Researcher: The most distinctive residue at this site is an arginine on a target loop, with both acidic and aromatic binder side chains around it. The target is a RidA family protein from Alphaproteobacteria, and the binder is a nanobody.

The target sequence is MPDDERVKALFTEWGFSDAVVTGDTVYLSGVVAALRPGETDLKLAYTRAMDRLGIILGRAGVTWDDVVEMTTYHTDIPGQMPTFKEVKHLYVKAPFPAWTAIGITRLVPDNGITEIKLVAKLPKKKDGSGTP

The starting nanobody is QVQLQESGGGLVEAGGSLRLSCLGSGLIASLEGMGWFRQAPGKEREFVASIEFLNSATNYADSVKGRFTISRDNAKNTVYLQMSSLKPEDTAVYYCAGFPYFEDTVWGQGTQVTVSS

Backbone model:
Amino acid sequence: MPDDERVKALFTEWGFSDAVVTGDTVYLSGVVAALRPGETDLKLAYTRAMDRLGIILGRAGVTWDDVVEMTTYHTDIPGQMPTFKEVKHLYVKAPFPAWTAIGITRLVPDNGITEIKLVAKLPKKKDGSGTP
Amino acid sequence: QVQLQESGGGLVEAGGSLRLSCLGSGLIASLEGMGWFRQAPGKEREFVASIEFLNSATNYADSVKGRFTISRDNAKNTVYLQMSSLKPEDTAVYYCAGFPYFEDTVWGQGTQVTVSS
Repeated sequence: MPDDERVKALFTEWGFSDAVVTGDTVYLSGVVAALRPGETDLKLAYTRAMDRLGIILGRAGVTWDDVVEMTTYHTDIPGQMPTFKEVKHLYVKAPFPAWTAIGITRLVPDNGITEIKLVAKLPKKKDGSGTP
Repeated sequence: QVQLQESGGGLVEAGGSLRLSCLGSGLIASLEGMGWFRQAPGKEREFVASIEFLNSATNYADSVKGRFTISRDNAKNTVYLQMSSLKPEDTAVYYCAGFPYFEDTVWGQGTQVTVSS
């Protein structure tokens, strides 16, 4: 599927791209993990956010292994970090990206718990595709 | 903005079936998923089922597993709740919910489901 017109309408309204590639560097917009009404299991919010990030990475031609920097913004580090680390381990493997985690007052959606910002590097070409 | 319109509620005997529909209009692209909640008189609104647009994954409250099925028709911007083996305790107002990934949950107006014994 080329473009999803539904997703393009959102990006136009809010004025952002899900990822920007410049040179060999991929800058992803932050993705917010948010609890839904009545939801108490933080793993659900984090899994949805990480799955979305995985799709964005893939569209840019990179994987989780290509992520070099992760910044996370949490509304409640003591209550959230143990679960965030658990879910993160399912997607982010060694060698690990640089990681900064910061506490904040709130995110755009009221039920936002963490926003996750990634920077990745396009992999160097290794296959035999190059000629002259 | 997103507008949600439920339909399909009504009176049904215990053991019966109903199919609820939720038609979305407006900025549907802002949604990462949709779901159904219900509220019985004097109780808090409770989760029933959800579907993720990214991978079509579904989730259900324990009280409805095996009896209710959520599904989506992306071409019509519609989400369905097929309810089977209905029980009197399923009596409630059922609300469609949309889950935007940058904004708070969007709610429909609700549709009454009454299961008689």

Numbering runs sequentially along each chain, without an antibody scheme. How does the starting design sit?

Modeller: The structures are computed, so every effect on binding is a prediction rather than a measurement. That arginine, target R36, forms salt bridges with binder E32 and E52 and lies against binder F99. Binder F37, T105 and W107 cover the neighbouring target P37, while CDR3 also reaches a hydrophobic patch of target L10, W14 and F16. Each trial is compared with the best design so far, the reference.

Researcher: The first trial is L54N+Y101K+E103W. In CDR2, L54 rests on target I55. In CDR3, Y101 contacts target L10 and hydrogen-bonds to R52, and E103 lies on target W14, near the like charge of E13. Is it correct to say this variant is predicted to outperform the reference?

Modeller: Incorrect; it underperforms in the prediction. N54 and W103 keep the contacts with I55 and W14. K101 loses L10 and the hydrogen bond, and puts a positive charge beside R52 with no acidic partner. That may be costly, but the mutations aren't separated here.

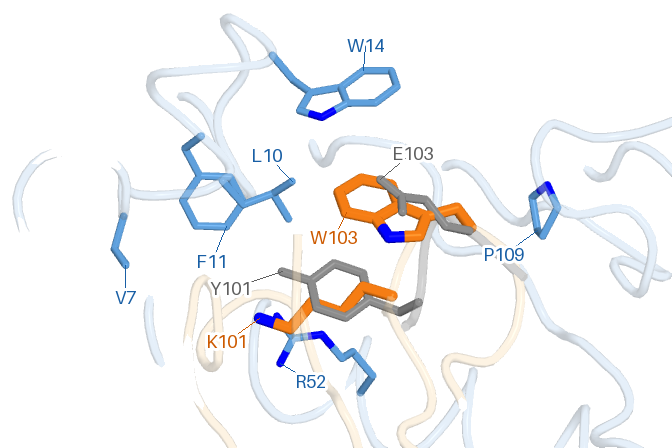
Binder E103W and Y101K near target L10, W14 and R52, with old side chains gray, new ones orange and target residues blue. Each close-up shows one of several predicted models, with close polar atoms joined by dashes; the text counts only contacts that most of the models share.

Researcher: Binder G33, in CDR1, only grazes target R36. Does G33D disrupt the modelled association?

Modeller: Yes, severely, and the model can't place the binder with confidence. An acid near an arginine sounds attractive, but there may be no room for a side chain here.

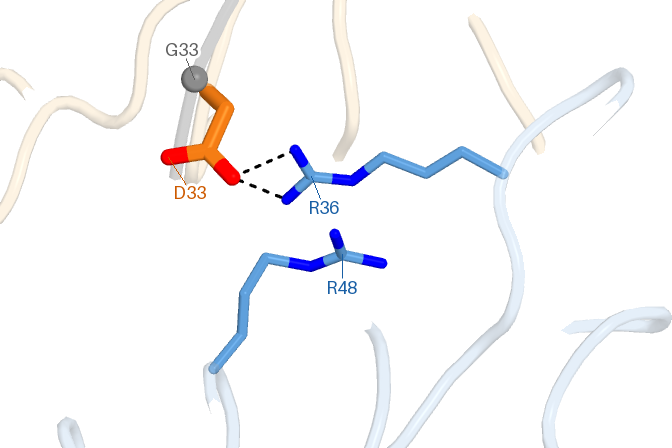
Binder G33D with target R36 and R48.

Researcher: Take F99H+Y101D, both in CDR3. F99 lies against target R36, and Y101 against L10 and R52. Does this variant lose predicted affinity?

Modeller: Yes, predicted affinity is lost. H99 still meets R36, but D101 hardly reaches L10 or R52. Aspartate is probably too short to exploit its opposite charge, though the histidine could share the blame.

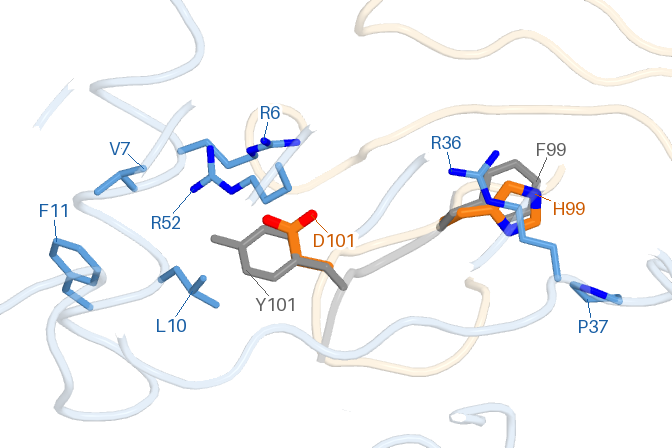
Binder Y101D and F99H with target L10, R36, P37 and R52.

Researcher: G33L puts a hydrophobic side chain on the glycine that skims target R36. Is computed binding better, or not?

Modeller: Not. It comes out far worse, with no dependable pose. Since both an acidic and a hydrophobic replacement fare badly, the likely need is for glycine's small size or backbone freedom.

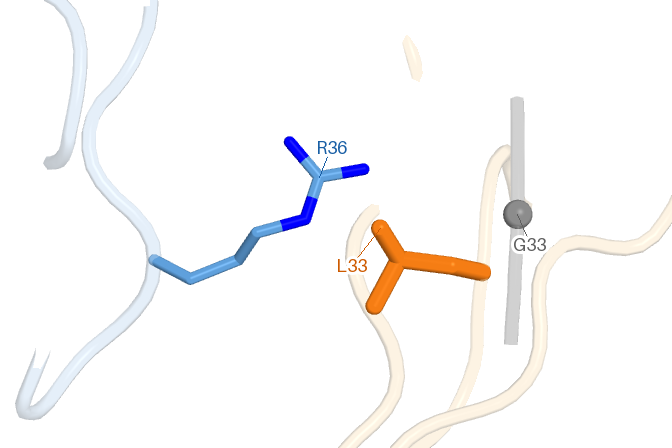
Binder G33L beside target R36.

Researcher: F99L replaces the ring on target R36 with a branched side chain. Is predicted binding enhanced?

Modeller: No, it is greatly diminished, and no reliable complex emerges. A flat ring can stack against arginine's guanidinium group, which leucine can't mimic. That would also fit histidine keeping the contact earlier.

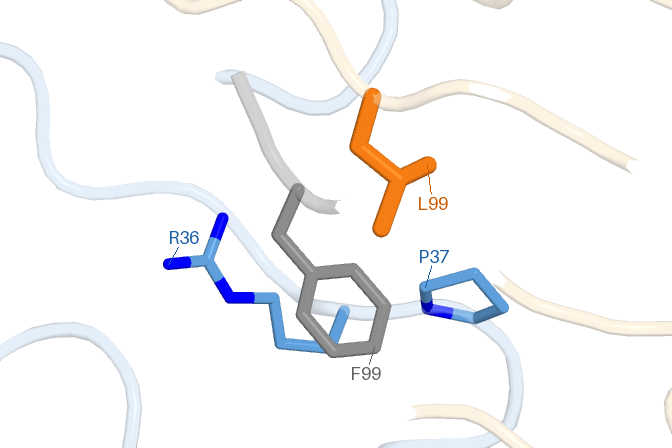
Binder F99L with target R36 and P37.

Researcher: Now S50E+Y101R+D104N. S50, in CDR2, scarcely touches target R36. Y101 contacts L10 and R52. D104, in CDR3, hydrogen-bonds to the backbone of target D110 while sitting near its negative charge. What's the verdict?

Modeller: Favourable: predicted binding improves, and this becomes the reference. E50 forms a salt bridge with R36, despite target E39 nearby. R101 stays against R52, a like charge, but reaches target D18 for a salt bridge that lysine didn't make. N104 keeps the backbone bond and adds a hydrogen bond to D110 without the repulsion. Meanwhile, binder E32 switches from R36 to R52, and binder L27 picks up L10. Better charge matching is a plausible reason, but no single mutation can take the credit.

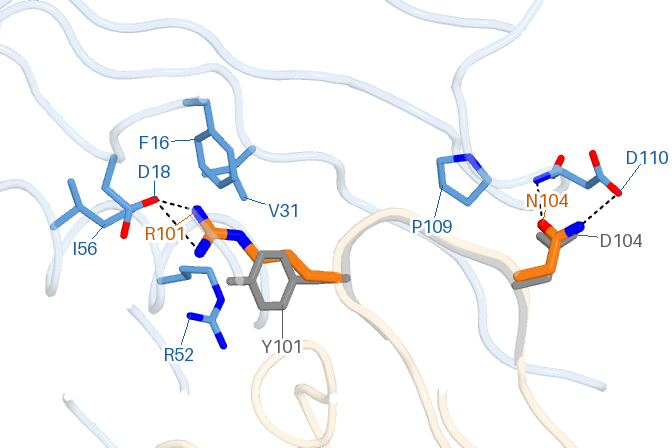
Binder Y101R and D104N with target D18, R52 and D110.

Researcher: Consider E50F+F102W+N104S. E50 pairs with target R36, F102 in CDR3 covers L10, W14 and F16, and N104 hydrogen-bonds to D110. Would it be correct to expect this to outperform the reference?

Modeller: Incorrect; it is predicted to underperform by a wide margin. F50 touches R36 but can't form a salt bridge, W102 loses W14, and S104 keeps only the backbone hydrogen bond to D110. Binder L27 also slips off target A9. Any of these losses could contribute.

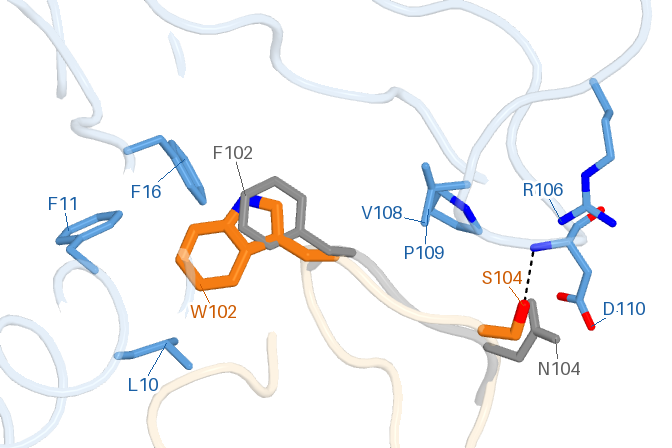
Binder F102W and N104S with target L10, F16 and D110.

Researcher: Binder E52, in CDR2, has a salt bridge to target R36 and lies against R48. Does E52Y disrupt association in the model?

Modeller: Yes, the modelled association is badly disrupted, leaving no trustworthy pose. Tyrosine removes a negative charge beside these arginines and adds bulk, and either could be responsible.

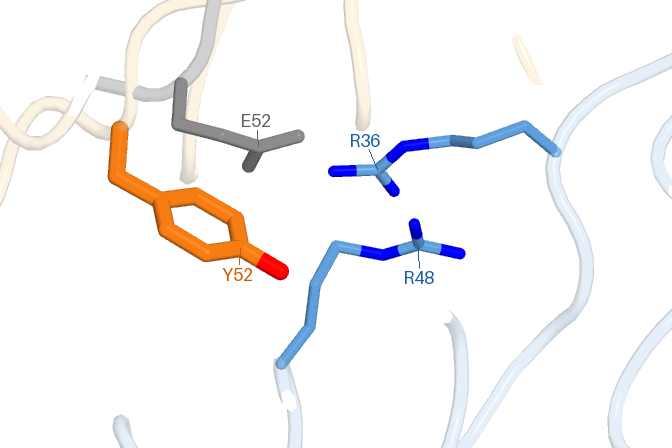
Binder E52Y with target R36 and R48.

Researcher: Binder E32, in CDR1, now packs against target R52 and forms a salt bridge with it. Does the E32S variant lose predicted affinity?

Modeller: No, predicted affinity is about preserved, and the reference stays. S32 hydrogen-bonds to R36 instead, which may offset the lost salt bridge.

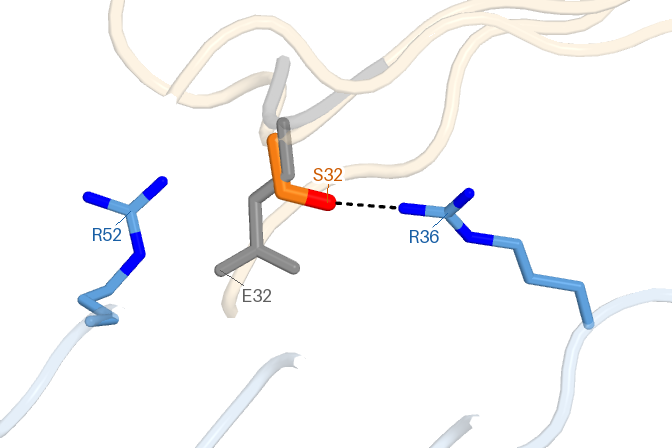
Binder E32S with target R36 and R52.

Researcher: In L27M+F102I+N104F, CDR1's L27 starts out on target A9, L10 and E13, F102 on L10, W14 and F16, and N104 bonded to D110. Is modelled binding better, or not?

Modeller: Not. It's predicted to be much worse. M27 loses L10, I102 keeps the same hydrophobic partners, and F104 touches D110 with no hydrogen bonds. Binder E103 also ends up near target E13 again. The lost bonds to D110 are a reasonable suspect, though this trial can't single them out.

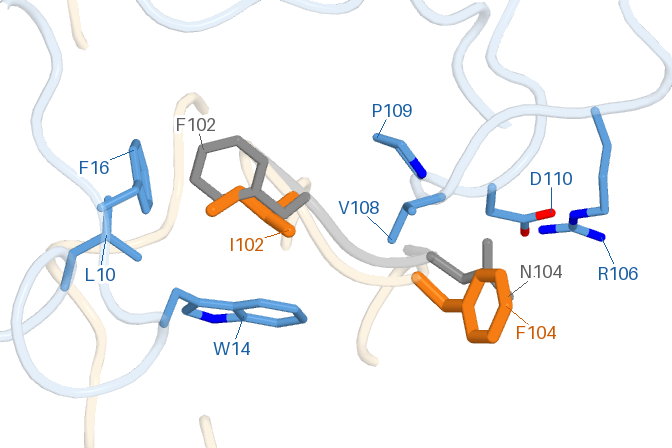
Binder F102I and N104F with target L10, W14, F16 and D110.

Researcher: Then L54P+F102T+E103V. L54 rests on target D51 and I55, F102 on the hydrophobic patch, and E103 on W14. Is binding expected to be enhanced?

Modeller: No, it is diminished in the prediction. V103 still meets W14, but P54 only brushes I55, and T102 makes just glancing contact with L10, W14, V108 and P109. Thinner hydrophobic packing at 54 and 102 is a likely explanation.

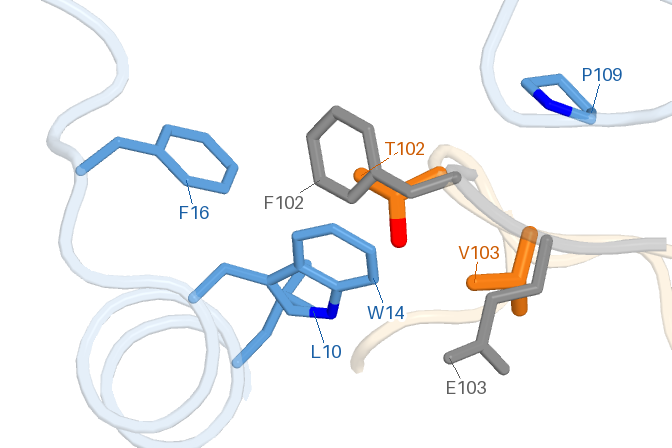
Binder F102T and E103V with target L10, W14, F16 and P109.

Researcher: F99L comes up on the current reference, where F99 contacts target P37 as well as R36. What's the verdict?

Modeller: Unfavourable, with far weaker predicted binding and again no convincing pose. The salt bridge from binder E50 apparently can't stand in for the ring against R36.

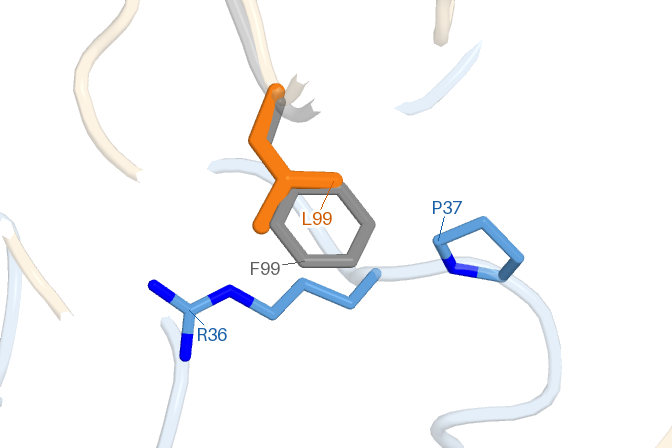
Binder F99L beside target R36 and P37.

Researcher: E32S+S56D changes the glutamate paired with target R52 and a CDR2 serine that has no steady target contact. Is it correct that this outperforms the reference in predicted binding?

Modeller: Incorrect; predicted performance is on par, so neither mutation is kept. S32 again hydrogen-bonds to R36, and D56 finds no lasting partner. As E32S alone was also neutral, S56D seems to do little here.

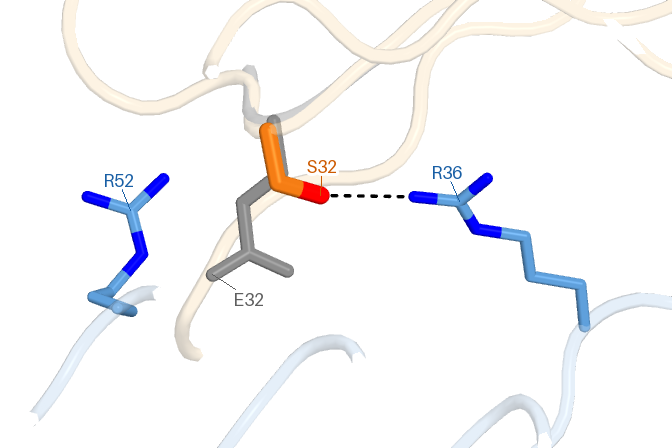
Binder E32S between target R36 and R52.

Researcher: A29G+S56D combines that CDR2 mutation with one in CDR1, where A29 sits against target R6. Does it disrupt the predicted association?

Modeller: No, association is predicted to be promoted, making this the reference. G29 only skims R6, V7 and L10, and D56 still has no steady contact. However, binder framework residue N74 now hydrogen-bonds to R6, including through backbone. Removing the methyl group may let this helix settle against the framework, though A29G is never tested alone.

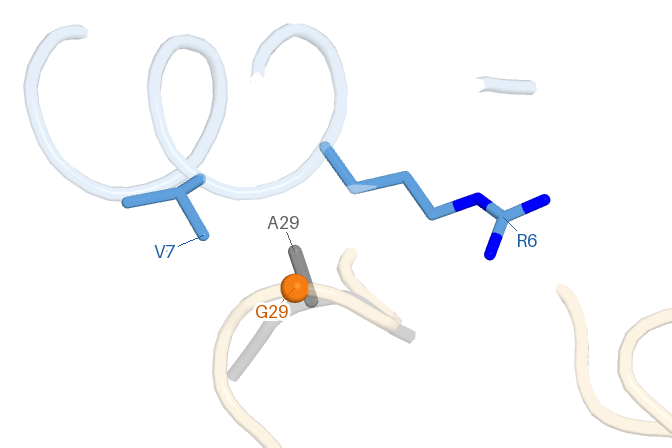
Binder A29G with target R6 and V7.

Researcher: Take F102I by itself, replacing the ring that covers target L10, W14 and F16. Does it lose computed affinity?

Modeller: No, it gains computed affinity and is carried forward. I102 keeps W14 and F16 and trades L10 for V108, while binder R101 takes up L10. Binder E32 loses its packing on R52 but keeps the salt bridge. Isoleucine may fit this patch more neatly than a ring while staying more hydrophobic than threonine. This suggests the poor result for L27M+F102I+N104F came from the other mutations, although that reference was different.

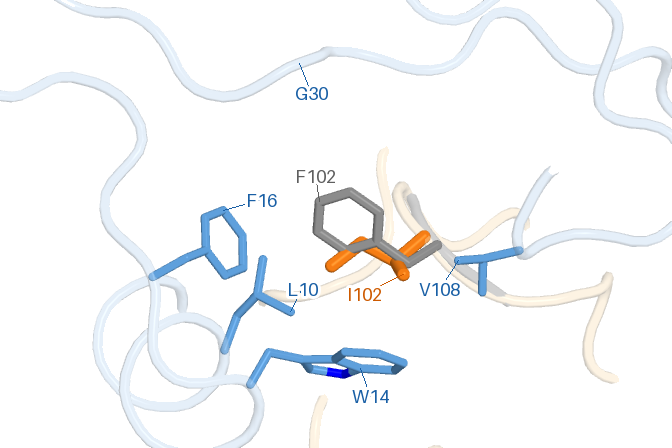
Binder F102I with target L10, W14, F16 and V108.

Researcher: Which design is best overall?

Modeller: The one carrying A29G+S50E+S56D+Y101R+F102I+D104N. It is predicted to bind far better than the start, with a confidently modelled interface.

Its sequence is QVQLQESGGGLVEAGGSLRLSCLGSGLIGSLEGMGWFRQAPGKEREFVAEIEFLNDATNYADSVKGRFTISRDNAKNTVYLQMSSLKPEDTAVYYCAGFPRIENTVWGQGTQVTVSS

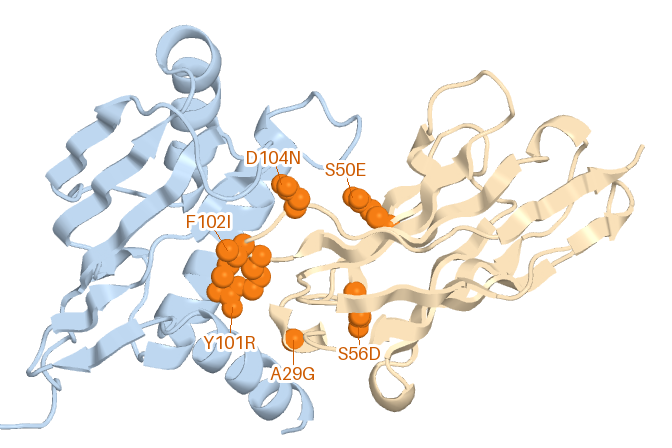
The final complex, with the target pale blue, the binder pale orange and side chains that differ from the start as orange spheres.

Researcher: What does this target want from a binder?

Modeller: The predictions favour surrounding target R36 with acids and a ring: glutamates at binder 50 and 52, phenylalanine at 99, and glycine kept at 33. Binder E32 bridges R36 and R52 in the final model, but serine served about as well earlier. Binder F37, T105 and W107 cover target P37, though none was varied.

On the hydrophobic surfaces, the predictions favour isoleucine at 102 for target W14, F16 and V108, and the best design keeps leucines at 27 and 54 against the helices. It also has arginine at 101 reaching target D18, a neutral hydrogen-bonding asparagine at 104 for D110, and glycine at 29, with framework N74 and N77 bonding to R6. Those substitutions arrived in groups, so their separate worth is uncertain.

The clearest things to avoid are aspartate or leucine at 33, tyrosine at 52 and leucine at 99. Combinations that thin the hydrophobic packing or give up hydrogen bonds to D110 are also predicted to bind less well.